The starting design was a nanobody directed at an archaeal thymidylate synthase/dCMP hydroxymethylase domain-containing protein. All structures and binding outcomes here were predicted, with no experimental measurements behind them.

Target sequence: MKFFSITAFDIPDAWSQVVEKISDEGDVFRIERGSEITNTRKIAMSLEITNPENRPLVHEACPFSAKYVEKYALEYLFIGEKKDSEEYTYGQRLRAPVDQIQRVIERYREYKGDRQNTMLIRRPEDIDSHDPPCLTVLDTELTDNKLHFFVYFRSWDAYAGFPANVAGLQLLKEYMADEIGVSPGKTYAFSKNIHLYERQFEIANEMVHGKRKRPGTWKAEE

Starting nanobody: QVQLQESGGGLVQPGGSLRLSCAASGFTLSDYEMSWVRQAPGEGREWVSSIYPKDDITFYAKSVKGRFTIARDNVKNTLYLLMDSLKSDDTAVYYCAKENYLSGDSTGSWGQGTQVTVSS

Computed backbone of the complex, before any changes:
């Protein structure tokens, strides 16, 4: 398994670099997903996004609009309730049975040097779940009046999941930073298995390499 | 409870057309990546087409590009696969799938399938 450390400027830059790294360097693994047997290309990574507040939050090639990301952030991350059809949402996990978001805001209001403001999404009982949360922990650090996020995804769809998840987490960070009275800071993300599915290989390759298709350069690949 | 119910399959001659439907209940179809997948007798499952929440974003397997069209009706909460220029190789059970990347990765939920048979 290959491990990469990636530094990106903003969320669209992060998405491009991650998809490119997987497309160019990821090892192919055959997996079973429900009744489907398919291939993935995957890497392990650490990622630093230095200016995740920069707009737009979504790359123009992203299969989502900015409006979709705002809906995702509200309904899946911010609201502590789920629809009856959902096993969980991250908002539910973050706010029940303990409202971790609100408690972290209150703790930072009292002491900005607090080092104990880790929020959990994954529960021990999820080990036996059919579909346990991919985002397991949302950790925070407040340094130089900036709120930083640290997240771990045990499994991550780089093409479709990553752009919505990271943009939505940035909106959550901005909300929390405002409630604390500080600026939003960097995003750090870690995954042992960030990947592209085989159905995404051609689309992802066109996204990251299509701009580089010059007559002399790309003829060798066809 | 999430439910996907495919319909519209049948027997058709080569060169013919069919429209498959997938009625979704228990979730809002437009919030998810939706896919069509097919399985021929004695073979593994093959991805056919996907549509993302952004209606302009659709993708097709090479074997069906130009012949098949994925679409959805958000009012009816229904996914469609419009199949033209059908070939014997298109004979399979066709499944509608809900891809769940909102958590970060897809685990997929599948319907019961509808049989398409293209007679030679």
């Amino acid at each position: 398994m290959k491990f990469f450390s990636i530094t990106a400027f903003d969320i669209p830059d992060a998405w491009s670099q991650v998809v490119e790294k997987i497309s160019d360097e990821g090892d192919v693994f055959r997996i079973e997903r429900g009744s489907e047997i398919t291939n993935t290309r995957k890497i392990a990574m650490s990622l630093e996004i230095t200016n995740p507040e920069n707009r737009p939050l979504v790359h123009e090639a992203c299969p989502f609009s900015a409006k979709y990301v705002e809906k995702y952030a509200l309904e899946y991350l911010f609201i502590g309730e789920k629809k009856d059809s959902e096993e969980y949402t991250y908002g539910q996990r973050l706010r029940a049975p303990v409202d971790q978001i609100q408690r972290v805001i209150e703790r930072y209001r009292e002491y900005k040097g607090d080092r104990q403001n880790t929020m959990l999404i994954r529960r021990p009982e999820d080990i036996d779940s059919h579909d346990p949360p991919c985002l397991t922990v949302l950790d925070t650090e407040l340094t130089d009046n900036k709120l930083h996020f640290f997240v771990y995804f045990r499994s991550w769809d780089a093409y479709a999941g990553f752009p919505a998840n990271v943009a939505g987490l940035q909106l959550l960070k901005e909300y929390m930073a405002d409630e604390i009275g500080v600026s939003p800071g960097k995003t750090y993300a870690f995954s042992k298995n960030i990947h592209l599915y085989e159905r995404q290989f051609e689309i992802a390759n066109e996204m990251v390499h299509g701009k580089r298709k010059r007559p002399g350069t790309w003829k060798a690949e066809e | 409870q999430v439910q996907l119910q495919e319909s519209g399959g049948g027997l058709v001659q080569p060169g013919g057309s069919l429209r498959l439907s997938c009625a979704a209940s228990g979730f809002t179809l437009s919030d998810y990546e939706m896919s069509w997948v097919r399985q021929a007798p004695g073979e593994g499952r093959e991805w056919v087409s996907s549509i993302y929440p952004k209606d302009d974003i659709t993708f097709y397997a090479k074997s069906v590009k130009g012949r098949f069209t994925i679409a959805r009706d958000n009012v009816k909460n229904t996914l469609y696969l419009l199949m033209d220029s059908l070939k014997s190789d298109d004979t399979a059970v066709y499944y509608c799938a809900k891809e769940n990347y909102l958590s970060g990765d897809s685990t997929g939920s599948w319907g019961q399938g509808t049989q398409v048979t293209v007679s030679s």

Residues are numbered sequentially along each chain, without an antibody scheme. The binder's CDR3 laid Tyr101 and Leu102 against target Phe64, Tyr68, Tyr72 and Tyr76, while its Asp105 hydrogen-bonded to target Ser155, His195 and Tyr197. CDR2 gathered around target Pro63. Binder Asp31, Glu33 and Glu99 formed salt bridges with target Lys71, Arg199 and Arg33, respectively.

## Candidate 1

With M34V, Y101F and L102P, the design ranked about level with the start, which remained the current lead. Binder position 34 made no steady contact either way. Phe101 kept only target Phe64 among its packing partners, and Pro102, lacking a backbone NH, lost the hydrogen bond to target Tyr72 as well as packing on Tyr76. These losses carried no evident net cost.

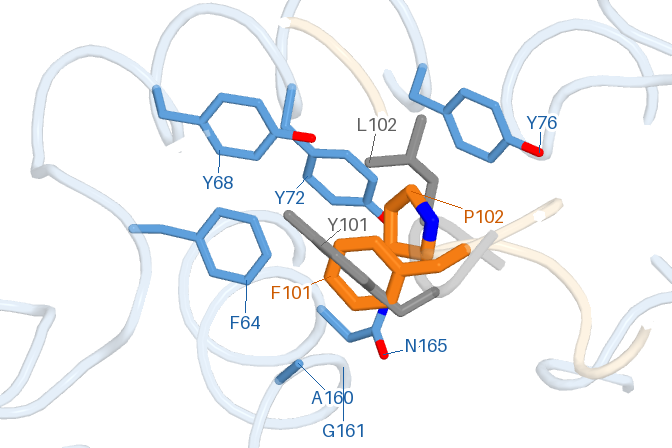
L102P and Y101F, with old side chains in gray, new ones in orange, and target residues including Phe64, Tyr68 and Tyr72 in blue. The close-ups each come from a single predicted structure, whose polar contacts are dashed; the discussion ignores those that don't recur across predictions.

## Candidate 2

The combination of Y52V, E99G and D105Y was computed to be strongly unfavorable and was dropped. The original residues had engaged target Pro63, Arg33 and His195, among others. The variant could not be placed reliably, so its contacts offered no explanation.

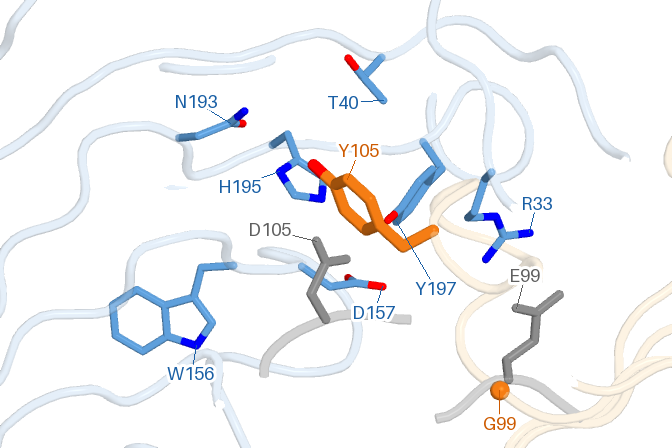
D105Y and E99G laid onto the earlier design's pose, near target Arg33, His195 and Tyr197.

## Candidate 3

N100D, Y101F and L102R together ranked far better and gave the new lead. Binder Arg102 preserved leucine's packing and backbone hydrogen bonds while adding a salt bridge to target Glu86. Phe101 added target Ala164 to its partners, and position 100 still had no steady contact. Arginine plausibly suited the site because its long chain can lie along aromatic rings and still reach an acid, although its contribution was not isolated.

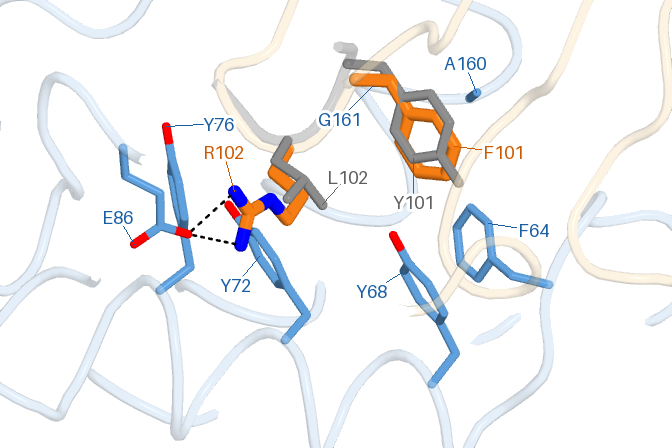
L102R and Y101F with target Phe64, Tyr68, Tyr72, Tyr76 and Glu86.

## Candidate 4

I57N was expected to enhance affinity and was carried forward. Both residues at this CDR2 position rested against target Pro63, while elsewhere binder Ser106 gained a backbone hydrogen bond to target Arg33. The local contacts did not explain the improvement.

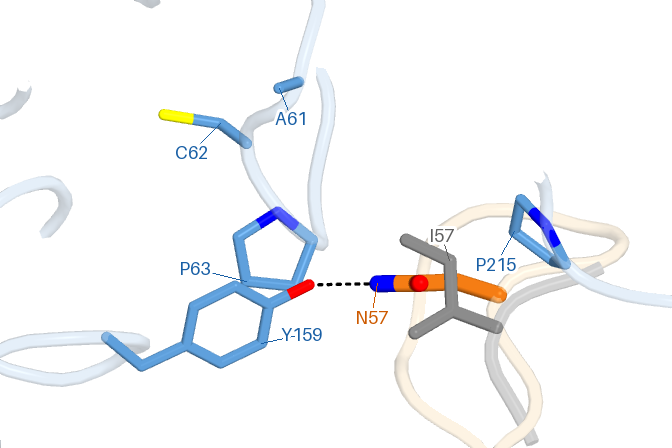
I57N beside target Cys62, Pro63 and Tyr159.

## Candidate 5

Pairing N57S with E99F was computed to be favorable, and both joined the current lead. Binder Ser57 stayed against target Pro63. In CDR3, Phe99 gave up the salt bridge to target Arg33, but removed a negative charge near Glu36 and packed against Arg199. Less repulsion and a ring beside an arginine may have outweighed that loss and the hydrogen bonds lost elsewhere, though neither substitution was tested alone.

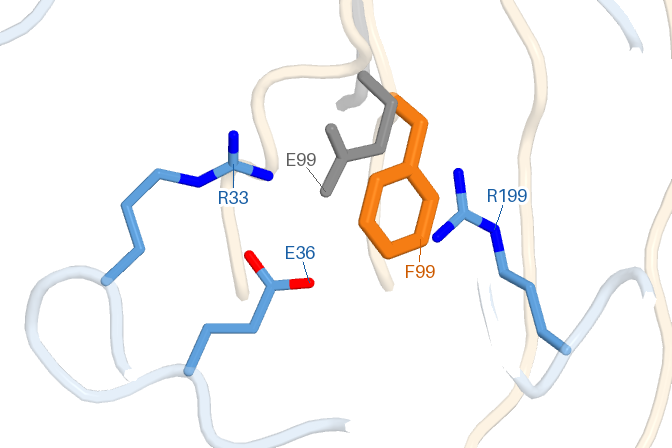
E99F among target Arg33, Glu36 and Arg199.

## Candidate 6

The candidate carrying G104A and G108Y ranked far worse than the current lead. In CDR3, Ala104 kept its backbone bond to target Asp157 and added packing on Cys134 and Phe153, while Tyr108 engaged target Arg199. However, the pose shifted and binder Asp31, Glu33 and Trp47 lost contacts. One or both glycines may have supplied room or flexibility that the loop needed.

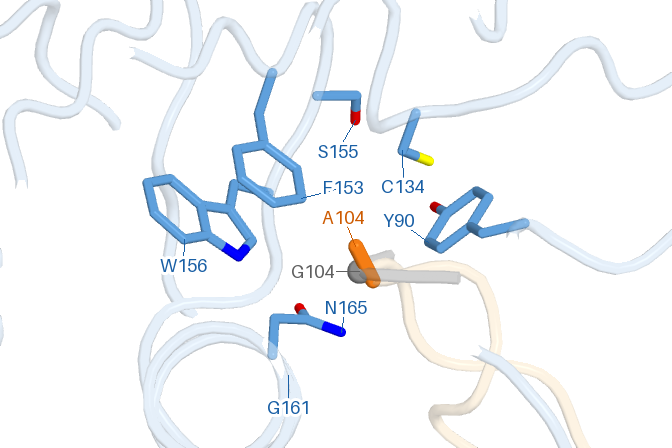
G104A near target Cys134, Phe153 and Ser155.

## Candidate 7

T28D with F99Y left predicted affinity essentially unchanged, and neither was kept. Binder Asp28 in CDR1 only grazed target Lys71. Tyr99 retained the packing on target Arg199 and added a hydrogen bond to Glu36, perhaps offset by contacts lost at binder Trp47 and Ser106.

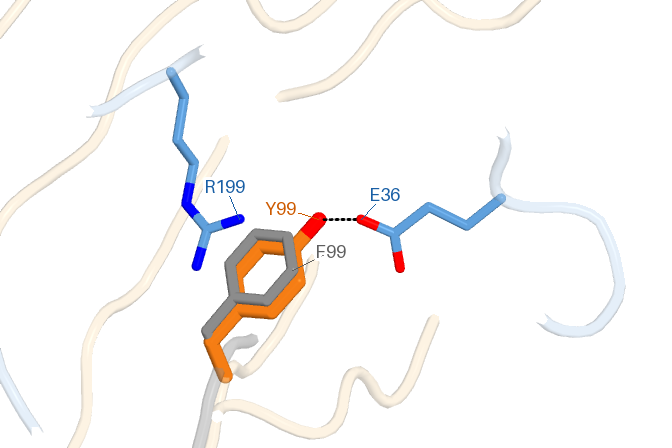
F99Y with target Glu36 and Arg199.

## Candidate 8

Y52A, S57N and S106G were together expected to reduce affinity sharply and were discarded. Binder positions 52 and 57 both came off target Pro63, Gly106 lost serine's bonds to target Arg33, Asp157 and Tyr197, and the pose moved. Since Asn57 had served well earlier, the two shortened side chains were the likelier causes.

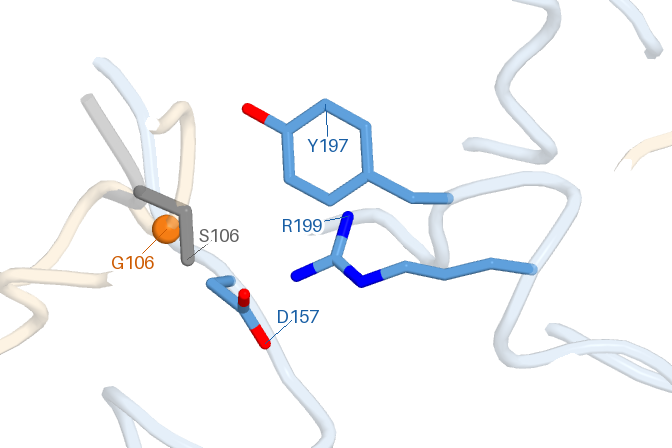
S106G beside target Asp157, Tyr197 and Arg199.

## Candidate 9

Introducing G26E and S57Y made little difference to the ranking, so the current lead stood. Binder position 26 remained at the fringe, near target Ser85. Tyr57 extended its packing across target Ala61 to Pro63 and hydrogen-bonded to the backbone of Glu60 and Ala61, but the wider footprint brought no computed benefit.

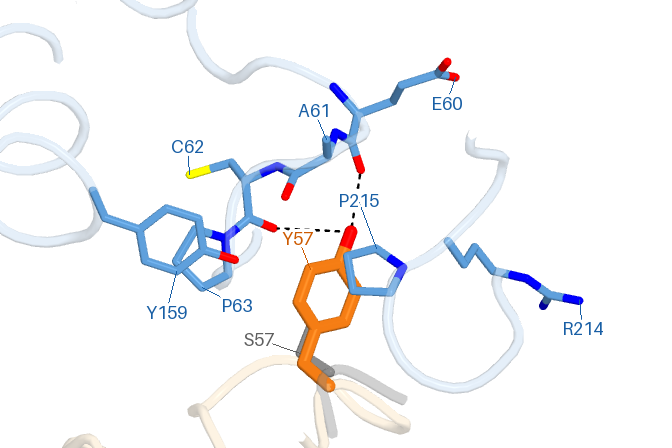
S57Y alongside target Glu60, Ala61, Cys62 and Pro63.

## Candidate 10

P53M plus R102I was computed to be highly unfavorable. Binder Ile102 still lay against target Tyr72 and Tyr76, but lost the Glu86 salt bridge and the backbone bond to Tyr72. In CDR2, position 53 moved from target Tyr68 to Pro63 and Phe64, and binder Lys54 and Ser57 lost contacts with Pro63. The result fitted a useful role for Arg102, although the disturbed CDR2 could also have been responsible.

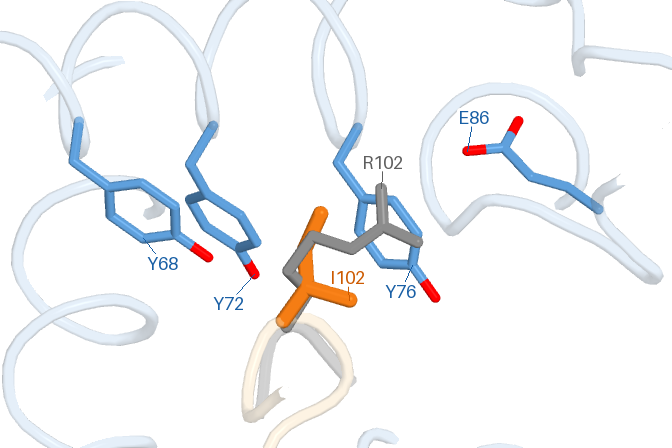
R102I with target Tyr72, Tyr76 and Glu86.

## Candidate 11

T107S ranked on a par with the current lead and was not adopted. Either residue at this CDR3 position only brushed target Arg33 and Asp131, so the methyl group probably contributed little.

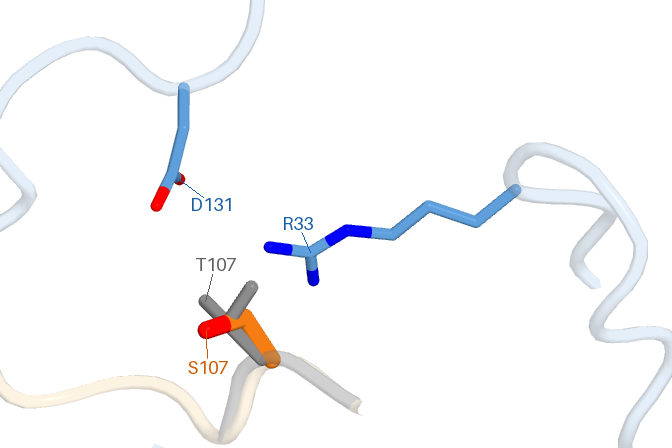
T107S near target Arg33 and Asp131.

## Candidate 12

D105G was computed to be roughly neutral, leaving the current lead in place. Binder Asp105 had formed a salt bridge with target Arg33 and hydrogen bonds with Ser155, His195 and Tyr197, all of which glycine lost. Those bonds may have done little more than repay the cost of taking a charged group out of water.

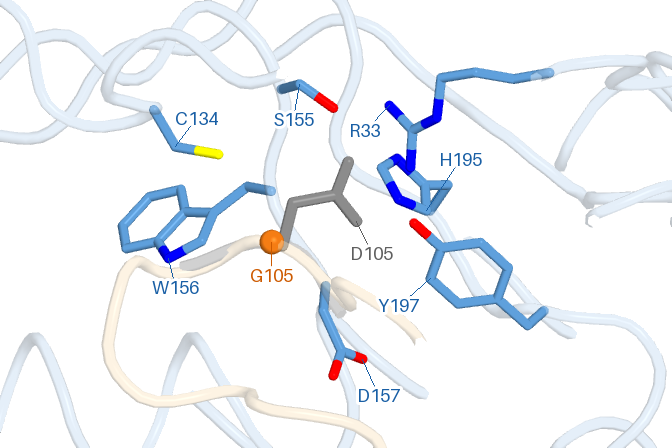
D105G among target Arg33, Ser155, His195 and Tyr197.

## Candidate 13

With D31N and S106R, the design ranked worse and was set aside. Binder Asn31 kept its backbone bond to target Tyr68 but lost the Lys71 salt bridge. Arg106 gave up serine's hydrogen-bond network for a glancing contact with target Asp131. A long, positive side chain may have fitted poorly near target Arg33 and Arg199, though either substitution could explain the decline.

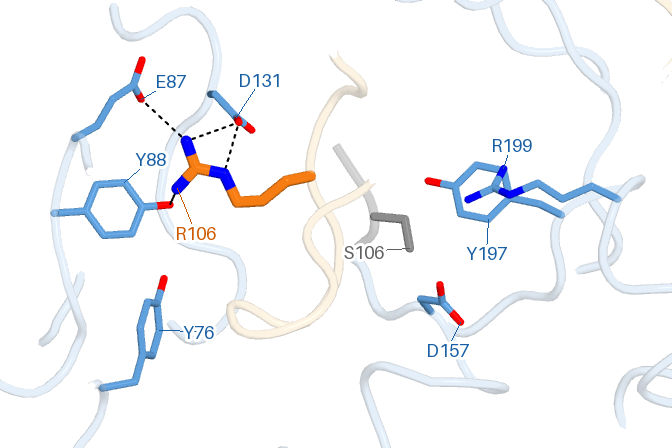
S106R with target Asp131, Asp157, Tyr197 and Arg199.

## Candidate 14

K54L and S103T were expected to leave affinity about the same and were not retained. Binder Leu54 exchanged lysine's contacts with target Glu60, Pro63 and Phe64 for packing on Tyr68, and new hydrogen bonds from its CDR2 neighbors possibly compensated. In CDR3, Thr103 preserved the backbone bond to target Tyr90 and added packing on Tyr88.

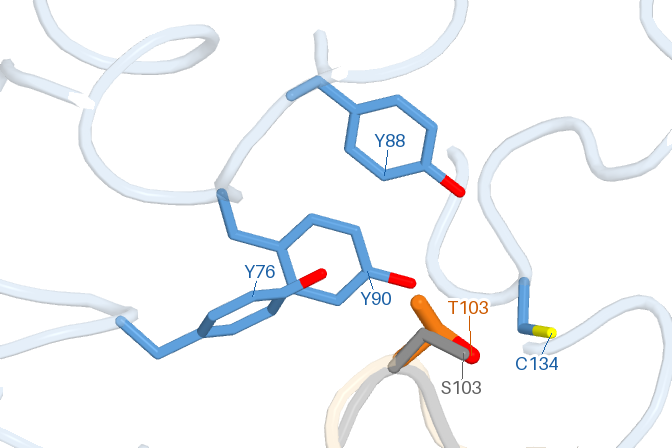
S103T beside target Tyr88 and Tyr90.

## Candidate 15

Combining K54F, G104Y and D105T was computed to be unfavorable. Binder Phe54 moved to target Lys67, Tyr68 and Lys71. Tyr104 traded the backbone bond with target Asp157 for contact with Asp131, and Thr105 lost aspartate's polar bonds. Positions 54 and 105 had tolerated other substitutions, which tentatively pointed to bulk at 104.

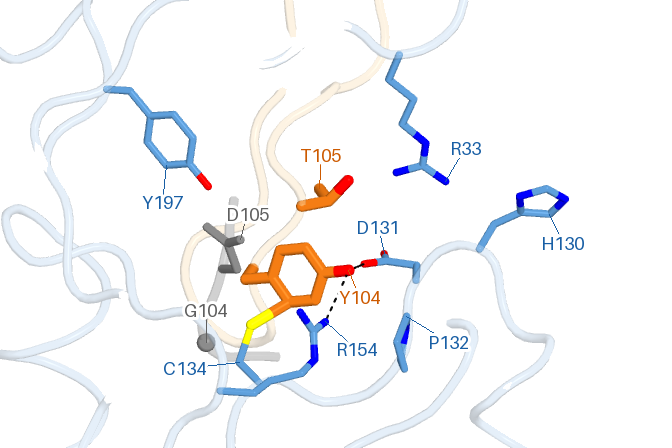
D105T and G104Y, with the old binder laid onto the new pose, near target Arg33, Asp131 and Tyr197.

## What the target asks of a binder

Candidate 5 was the best design overall and ranked far better than the start, with a confidently predicted interface. It carried I57S, E99F, N100D, Y101F and L102R.

Final nanobody: QVQLQESGGGLVQPGGSLRLSCAASGFTLSDYEMSWVRQAPGEGREWVSSIYPKDDSTFYAKSVKGRFTIARDNVKNTLYLLMDSLKSDDTAVYYCAKFDFRSGDSTGSWGQGTQVTVSS

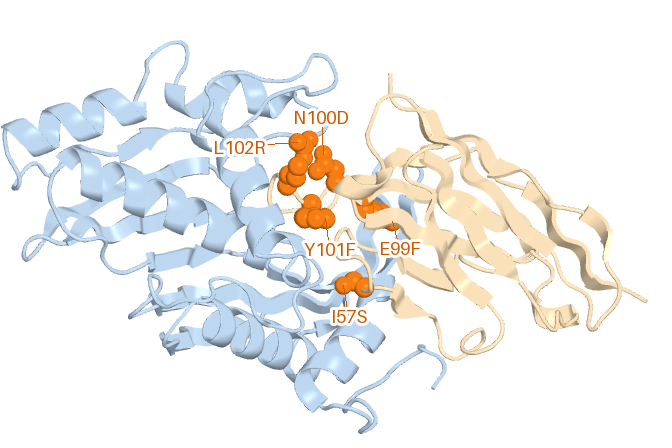
The final complex, with the target in pale blue, the binder in pale orange and side chains that differ from the start as orange spheres.

The predictions favored an interface centered on CDR3: an aromatic ring at binder position 99 against target Arg199, another at 101 against target Phe64 and Tyr68, and arginine at 102 reaching past target Tyr72 and Tyr76 to Glu86. They also favored keeping binder Gly104, Gly108 and the small, hydrogen-bonding Ser106. Outside CDR3, the preferred designs kept binder Asp31 paired with target Lys71, and binder Tyr52 and Pro53 against target Pro63 and Tyr68. Most of these preferences were inferred from grouped substitutions.

At binder position 57, asparagine outranked isoleucine, and serine and tyrosine were also accommodated. Positions 54, 103, 105 and 107 tolerated some change. The predictions argued against adding bulk at 104, 106 or 108, stripping the side chains at 52 and 106, or removing the charges at 31 and 102. Extra contacts alone did not ensure higher predicted affinity, particularly when they came with a shifted pose.